# Shaping an antibody Fv against a Nocardioides DUF6916 protein

The starting design was an antibody Fv lying across the strands of its target, a DUF6916 domain-containing protein from Nocardioides. All structures and outcomes described here were predicted by computer, and none was verified by experiment.

Target: MTEWLTHDDFAGLVGDGFDLVLPDGEVLALTLAQAALSPQVGGAGPDGTPRQQFSLLFHGPVAPVLPQATRTLRHARLGTFETFLVPVGPRGDVMQYEAVYA

Starting design: VH: EVKLEESGGGLVQPGGSMKLSCAASGFTFNDYEYDWVRQSPEKGLEWVAEIGKGNGKLAIHYAESVKGRFTVSRDDSKSSVYLQMNSLRAEDTGIYYCSGINFQYWGQGTLVTVSA VL: QVVLTQSPGIMSASPGEKVTITCSASSSVYVVYWFQQKPGTSPKLWIYSTSILASGVPARFRGSGSGTSYSLTISRMEAEDAATYYCQQQSGDPITFGGGTKLEIK

Predicted complex (target, then binder):
């Protein structure tokens, strides 16, 4: 599911809102702040093929801080998808979360 | 190809000033945040400053050791980040790296030596 | 500020040996990032968010940990793994790095 998404699917969505759906049905608003391709290119990954790893940084409320987990996200154009989302730390008045796609 | 390239380092006397530049190419400079990190044999890697493009406010933060003496800035039209360093001390000696995109990209560094 | 203490400061390992490098935080952090640096080069992001290998990093590397205790493990040391490794945290203000672990090949 999430392994089929590419950097291109997110690059045009920087600045957009994403809904993070919690198990209890509560929704936490995230903003996609950054979508970046990995700087490492041309090297073979563990399976011997070149990899187009990319990372997403989301901004969310400074509290509550969500523990890392596979989270359900919704976006008007991408629909509903799951991604492993990790809290990184505050930057200014937002909390940063990262998802890395291999 | 994404590149970050620092320049402006050199020898400077204590109490002097120096301005470092970081030129970015190969990506959309305006979409990203940048950090200055320095390295010395004695202290290892030390975060110095950040400059971001926060929602509605430019996020700028400094390490306590440089606050009031260093100023970070950016010029989007030149795809460049700058570090103005004033009142330099021997302890500021090190290799200064420009790092971007949450520390995923690093330049080659520029050496700053503060010595009488 | 959050102090990251890496252990050991310097170590040697023979080819094929398991290597474990630790990063201990003075207060709880969400994740750490790991960087590899070889002499004469800039640091490279090696492991994202505690456990996620950067592209091109060999599968023999593994990151783990939580709270105040984190580690980088190499299952079988190879000569190319000789480098200095730094952990980093962004949870506390300011962002801090560990003091580094210099890993040498025997």
């Amino acid at each position: 599911m999430t392994e089929w998404l590419t950097h291109d699917d997110f690059a045009g969505l920087v600045g957009d809102g994403f809904d993070l759906v919690l198990p209890d049905g509560e929704v936490l608003a995230l903003t996609l702040a950054q979508a970046a391709l990995s700087p490492q290119v041309g090297g073979a990954g563990p399976d011997g093929t070149p990899r187009q790893q990319f990372s997403l940084l989301f901004h969310g409320p400074v509290a509550p801080v969500l523990p890392q987990a596979t989270r359900t996200l919704r976006h008007a154009r991408l629909g509903t998808f799951e991604t492993f989302l990790v809290p990184v730390g505050p930057r200014g008045d937002v909390m940063q979360y990262e998802a890395v796609y291999a | 190809e994404v590149k970050l390239e620092e320049s402006g380092g050199g020898l400077v006397q204590p109490g002097g000033s120096m301005k470092l530049s970081c030129a970015a190419s190969g990506f959309t400079f305006n979409d990203y945040e940048y950090d200055w990190v320095r390295q010395s044999p004695e202290k290892g890697l030390e975060w110095v400053a950040e400059i971001g493009k926060g929602n509605g406010k430019l996020a700028i933060h400094y390490a306590e050791s440089v606050k009031g003496r260093f100023t970070v800035s950016r010029d989007d039209s030149k795809s460049s980040v700058y570090l103005q360093m004033n009142s330099l001390r021997a302890e500021d000696t090190g290799i200064y790296y420009c790092s971007g995109i949450n520390f995923q990209y690093w330049g080659q560094g520029t050496l700053v030596t503060v010595s009488a | 500020q959050v102090v990251l203490t890496q252990s050991p400061g310097i170590m040697s390992a023979s080819p094929g040996e398991k290597v474990t490098i630790t990063c201990s935080a003075s207060s709880s952090v969400y994740v750490v990032y790991w960087f590899q640096q070889k002499p004469g080069t800039s640091p490279k992001l090696w492991i994202y968010s505690t456990s996620i290998l950067a592209s091109g990093v060999p599968a023999r590397f593994r990151g783990s940990g939580s709270g105040t205790s984190y580690s980088l493990t190499i299952s079988r040391m190879e000569a190319e793994d000789a480098a200095t490794y730094y952990c980093q945290q962004q949870s506390g203000d300011p962002i801090t790095f560990g003091g580094g672990t210099k890993l040498e090949i025997k």

Residues are numbered sequentially along each chain, without an antibody numbering scheme. Heavy-chain E33, D35 and E50 formed salt bridges with target R91. Light-chain Y30, V31, Y33, Y48 and I52 covered a largely nonpolar stretch including target V86, V88 and V100. Target E98 accepted hydrogen bonds from both chains.

## The light-chain face and the acids around target R91

Light-chain L53S left predicted affinity about the same and was not kept. This CDR-L2 residue hydrogen-bonded to target Q53 through its backbone, which serine did too.

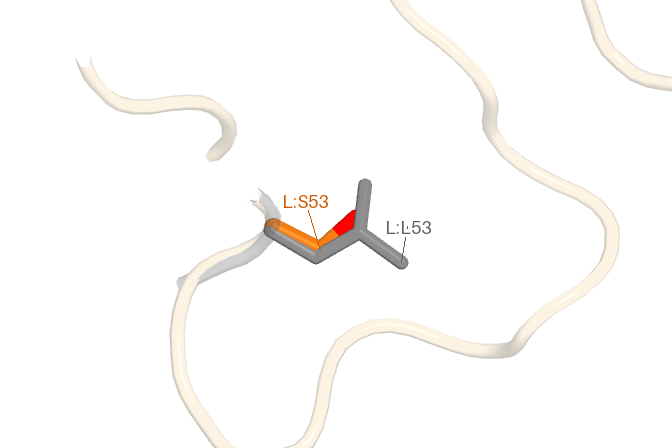
Light-chain L53S, with no target residue near enough to draw; close-ups show old side chains gray, new ones orange and target residues blue. In every panel, a dashed line is a polar contact in that particular model; the text counts only contacts that most of the models share.

Heavy-chain E33V + E50H with light-chain Y30I produced a large predicted loss. The model could not place this mutant reliably. It lacked acids that had paired with target R91 and the ring that had covered target V65, P87, G89 and M95, and any of these losses might have mattered.

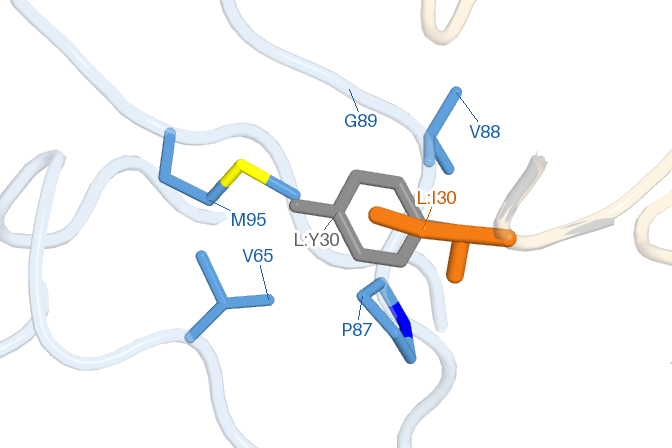
Light-chain Y30I, laid onto the earlier pose, with target V65, P87, V88, G89 and M95.

With light-chain V31R + Y48Q + I52P, computed binding went down sharply, and the pose became uncertain. The original residues had rested against target V86 and V100. A charge, an amide and a backbone-restricting proline plausibly suited those valines poorly, though their effects could not be separated.

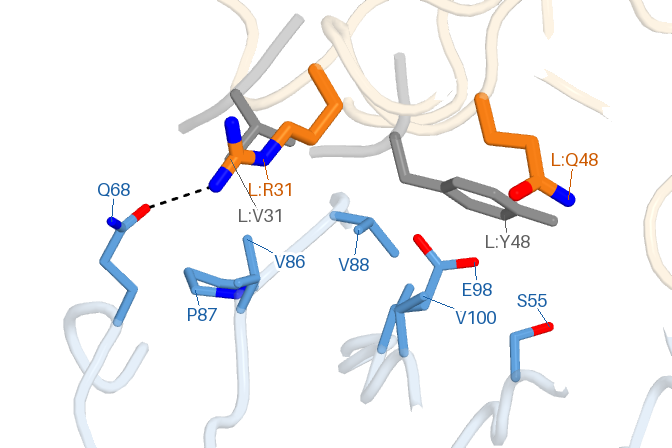
Light-chain V31R + Y48Q near target V86, V88, E98 and V100.

Heavy-chain E33I ranked about level with the starting design, which remained in place. The salt bridge to target R91 gave way to a backbone hydrogen bond with target Q34, and heavy-chain E50 stopped packing against the arginine. This particular acid seemed dispensable, perhaps because its acidic neighbors remained.

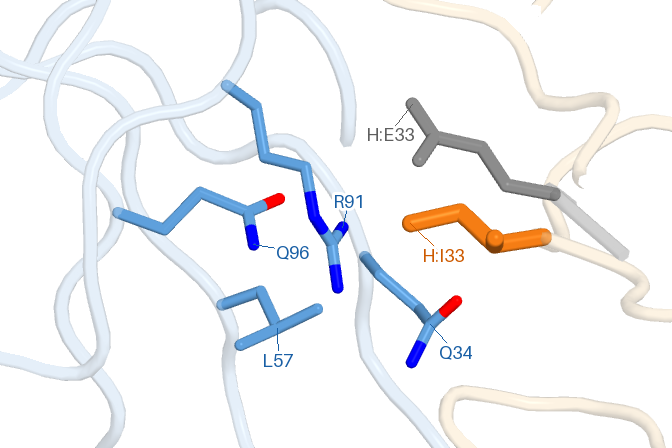
Heavy-chain E33I with target Q34, L57, R91 and Q96.

## The CDR-L1 tyrosines

Light-chain Y33A was a far poorer predicted binder, with no dependable pose. The tyrosine had lain against target V88 and E98 and hydrogen-bonded to the latter. Alanine offered neither ring nor hydroxyl, so one or both probably helped anchor the interface.

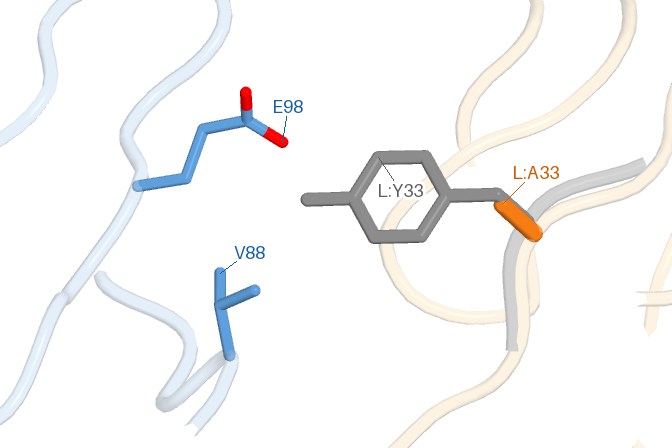
Light-chain Y33A, laid onto the earlier pose, with target V88 and E98.

Predicted affinity decreased steeply for heavy-chain Q104N with light-chain Y30K + S55T, and its placement was unresolved. The glutamine had reached target P39 and S55, while the light-chain serine had met target Q53. Lysine looked ill suited to the tyrosine's nonpolar patch, but the other changes could also have been responsible.

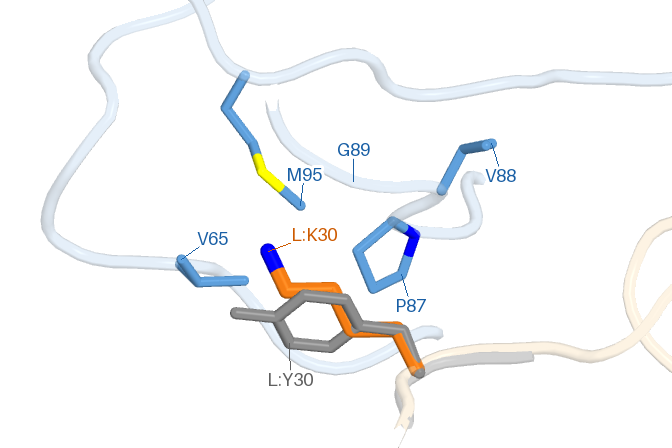
Light-chain Y30K, laid onto the earlier pose, with target V65, P87, V88, G89 and M95.

Heavy-chain Y32Q with light-chain Y30L + I52L ranked worse. The glutamine only grazed target Q34 and lost the tyrosine's hydrogen bond to the target A35 backbone. Light-chain L30 kept target V65 and P87 but missed G89 and M95, while L52 still met target V100. Heavy-chain N102 also lost its bond to target E98. Less aromatic coverage was a plausible cause, though no change was isolated.

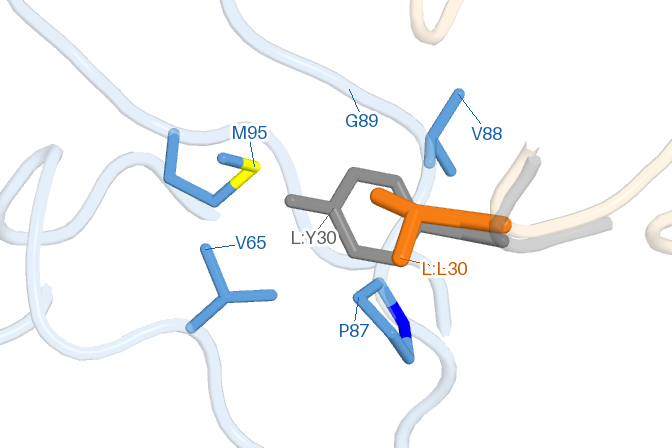
Light-chain Y30L with target V65, P87, V88, G89 and M95.

## CDR-L3 and the heavy-chain loops

Light-chain D93E gave a predicted gain and became the best design so far. The aspartate in CDR-L3 had made no lasting target contact, whereas glutamate lay against target P90. Its extra methylene probably supplied the reach while preserving the charge.

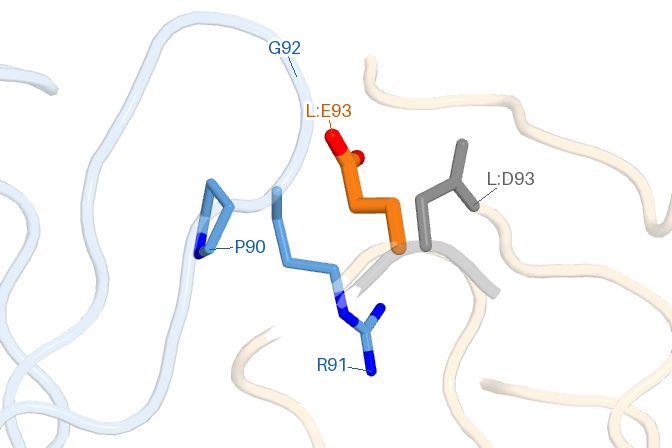
Light-chain D93E beside target P90, R91 and G92.

On that new background, heavy-chain G52E lowered computed binding. Glycine had made no stable contact, and glutamate added a hydrogen bond to target H59. However, light-chain S91 lost its bond to the target V88 backbone, suggesting that fitting a side chain into this CDR-H2 position disturbed the interface.

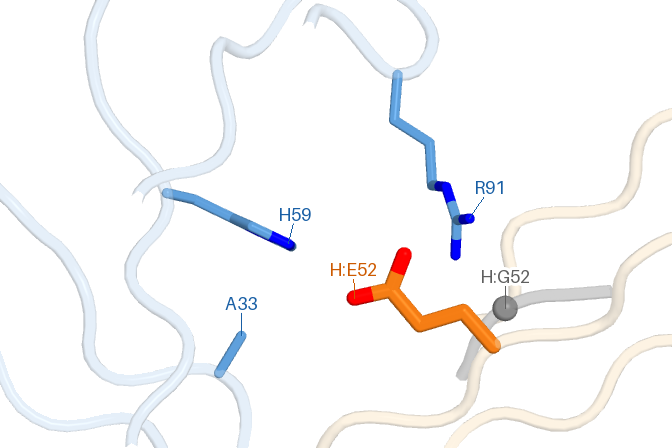
Heavy-chain G52E with target A33, H59 and R91.

Heavy-chain N102Y was a poorer predicted binder. This CDR-H3 residue exchanged its hydrogen bond with target E98 for one with Q96, and its ring pressed against target Q34, L57 and Q96. The added contact did not pay off, possibly because the ring crowded the site.

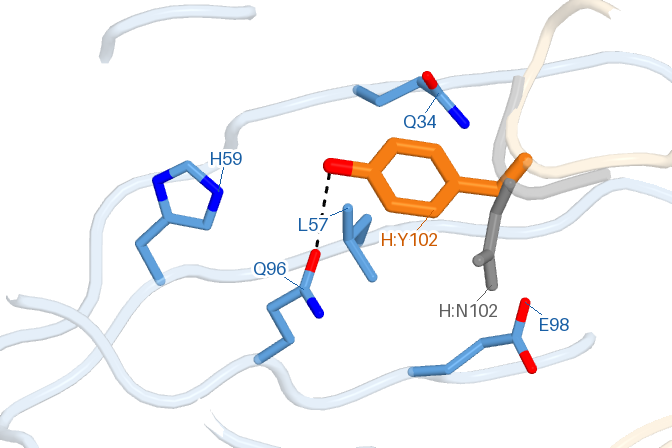
Heavy-chain N102Y among target Q34, L57, H59, Q96 and E98.

Heavy-chain N102S made little difference to predicted affinity and was not adopted. Serine also gave up target E98, bonding to target Q34 instead. Small size and polarity therefore seemed more important here than the particular partner.

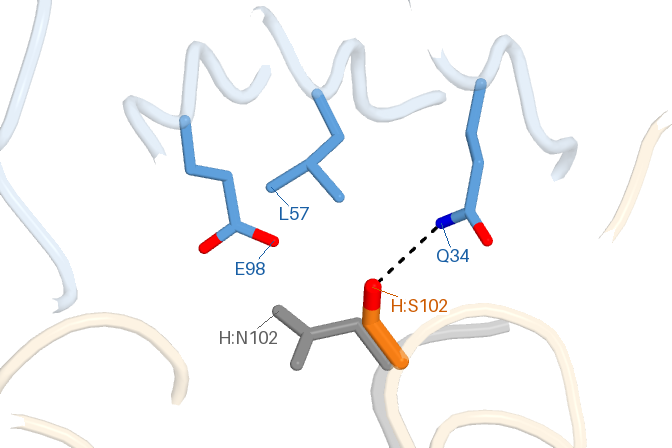
Heavy-chain N102S with target Q34, L57 and E98.

A predicted loss followed light-chain I95F. Isoleucine had brushed target R91, but phenylalanine found no consistent contact. Packing shifted around that arginine, and light-chain S91 lost its bond to the target V88 backbone. The larger ring may have displaced its neighbors.

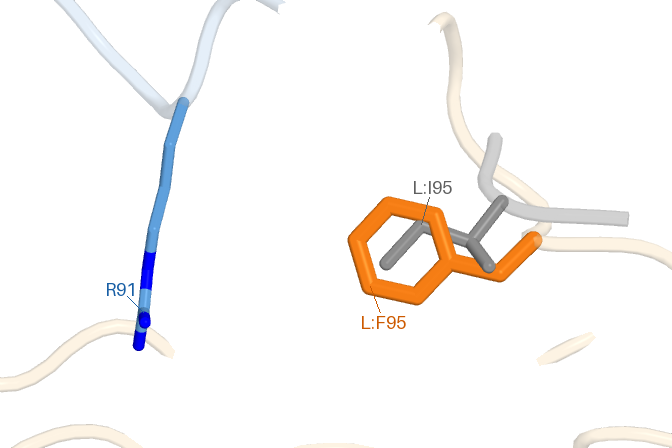
Light-chain I95F near target R91.

## CDR-H1 and CDR-L1

Computed binding went down with heavy-chain D35G. Its salt bridge to target R91 disappeared, and a new contact between heavy-chain Y32 and target A36 did not compensate. This acid appeared more valuable than heavy-chain E33, although glycine might also have loosened the backbone.

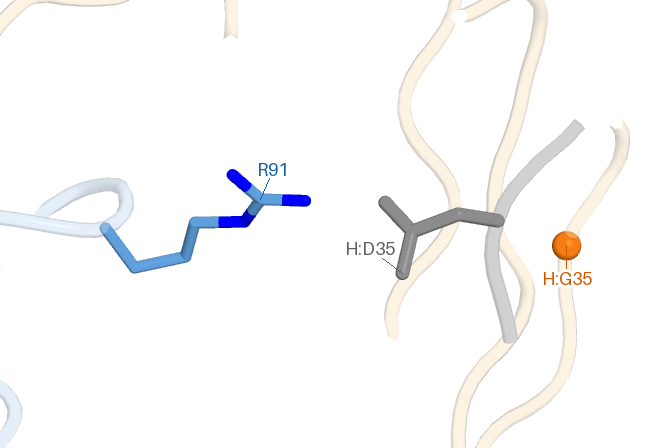
Heavy-chain D35G near target R91.

Heavy-chain E33P ranked worse than the best design so far. In that design, the glutamate only skimmed target Q34, H59 and R91, whereas proline sat against R91. The contacts did not explain the loss. Since isoleucine had been tolerated, proline's constrained backbone and missing amide hydrogen were possible causes.

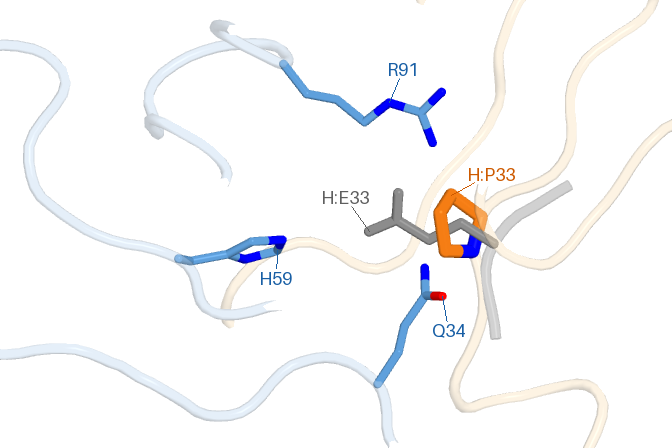
Heavy-chain E33P with target Q34, H59 and R91.

Predicted affinity increased with heavy-chain D31N + I101V and light-chain V31I, and all were carried forward. The longer light-chain I31 reached target V88 as well as V86. Heavy-chain N31 lightly touched target A33 and Q34, while V101 eased away from target A36. In the light-chain framework, K44 and W46 now met target V41, and Y48 hydrogen-bonded to target S38, although light-chain S55 lost a bond to the target Q40 backbone. Fuller nonpolar coverage may have helped, but the credit belonged to the combination.

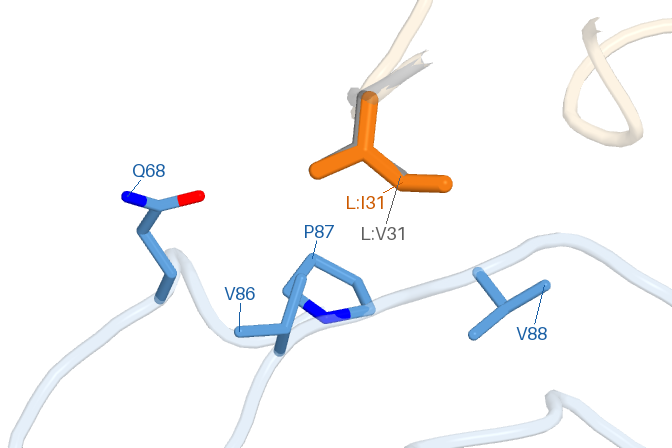
Light-chain V31I with target Q68, V86, P87 and V88.

## CDR-H2 and the light-chain framework

Heavy-chain G52E, made on this updated design, brought a predicted loss. Where glycine had been out of contact, glutamate now merely brushed target A33, H59 and R91. Heavy-chain V101 settled against target A36, but the light-chain framework contacts with target V41 and S38 vanished. On both backgrounds, glutamate seemed to cost contacts elsewhere.

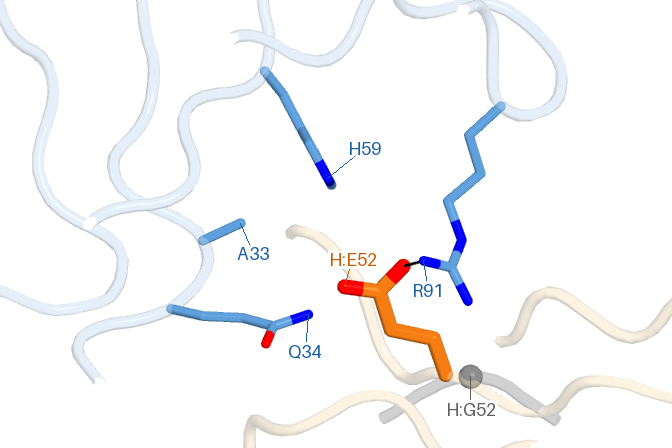
Heavy-chain G52E with target A33, Q34, H59 and R91.

Heavy-chain G54Y left computed binding essentially unchanged and was not retained. Its ring reached target A33 and H59, which glycine had not. Meanwhile heavy-chain N102 lost its bond to target E98, and the light-chain framework let go of target V41, so the gains and losses apparently canceled.

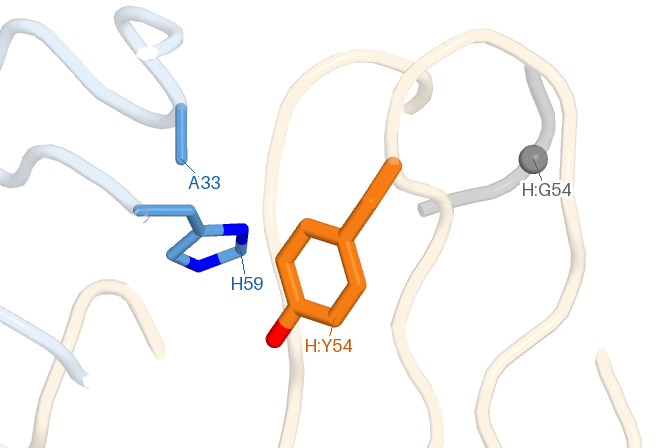
Heavy-chain G54Y with target A33 and H59, the old binder laid onto the new pose.

Heavy-chain E33I + G54Y with light-chain I31A ranked far worse. Heavy-chain I33 traded the target R91 salt bridge for a backbone bond to Q34, and Y54 again covered target A33 and H59. Light-chain A31 lost target V88 and scarcely reached V86, and the framework contacts with target V41 and S38 disappeared. Each heavy-chain change had been neutral alone, E33I on an earlier background, so alanine was the main suspect, though the changes might have interfered with one another.

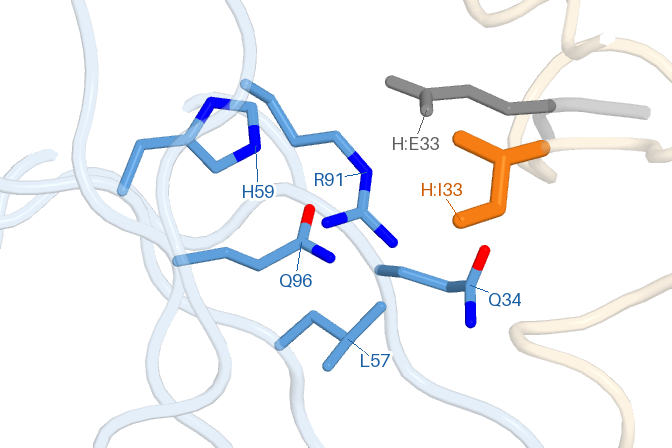
Heavy-chain E33I with target Q34, L57, H59, R91 and Q96.

## The whole interface

The best design overall carried heavy-chain D31N + I101V and light-chain V31I + D93E. It was a far better predicted binder than the start, with a confidently modelled interface.

Final design: VH: EVKLEESGGGLVQPGGSMKLSCAASGFTFNNYEYDWVRQSPEKGLEWVAEIGKGNGKLAIHYAESVKGRFTVSRDDSKSSVYLQMNSLRAEDTGIYYCSGVNFQYWGQGTLVTVSA VL: QVVLTQSPGIMSASPGEKVTITCSASSSVYIVYWFQQKPGTSPKLWIYSTSILASGVPARFRGSGSGTSYSLTISRMEAEDAATYYCQQQSGEPITFGGGTKLEIK

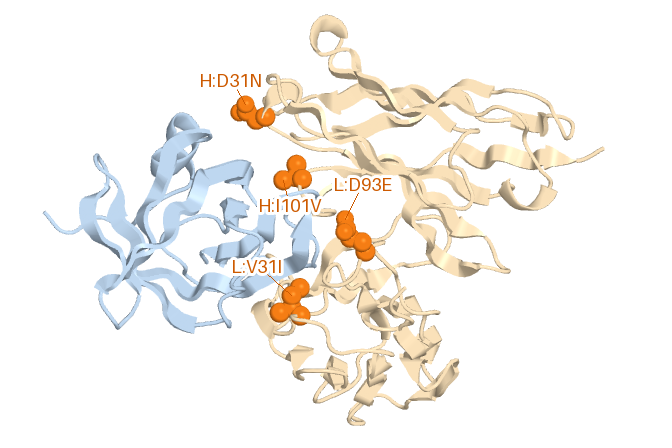
The final complex, with the target pale blue, the binder pale orange and side chains that differ from the start as orange spheres.

The predictions favored close nonpolar coverage of the target's strands, with polar partners for its charges. Light-chain Y33, bringing a ring and hydroxyl to target E98, had the clearest individual support. Evidence from combined changes also favored tyrosine at light-chain 30 and heavy-chain 32, isoleucine at light-chain 31 over target V86 and V88, and nonpolar cover for target V100 from light-chain 48 and 52.

Around target R91, the predictions favored an acid at heavy-chain 35. Heavy-chain E50 also paired with that arginine but was never changed alone, while heavy-chain 33 tolerated isoleucine. Glutamate at light-chain 93 was preferred for reaching target P90, and a small polar residue suited heavy-chain 102.

The predictions argued against large rings at heavy-chain 102 and light-chain 95, proline at heavy-chain 33, glutamate at heavy-chain 52, and shrinking the light-chain side chains over the target's valines. A new contact was generally worth little if it displaced others.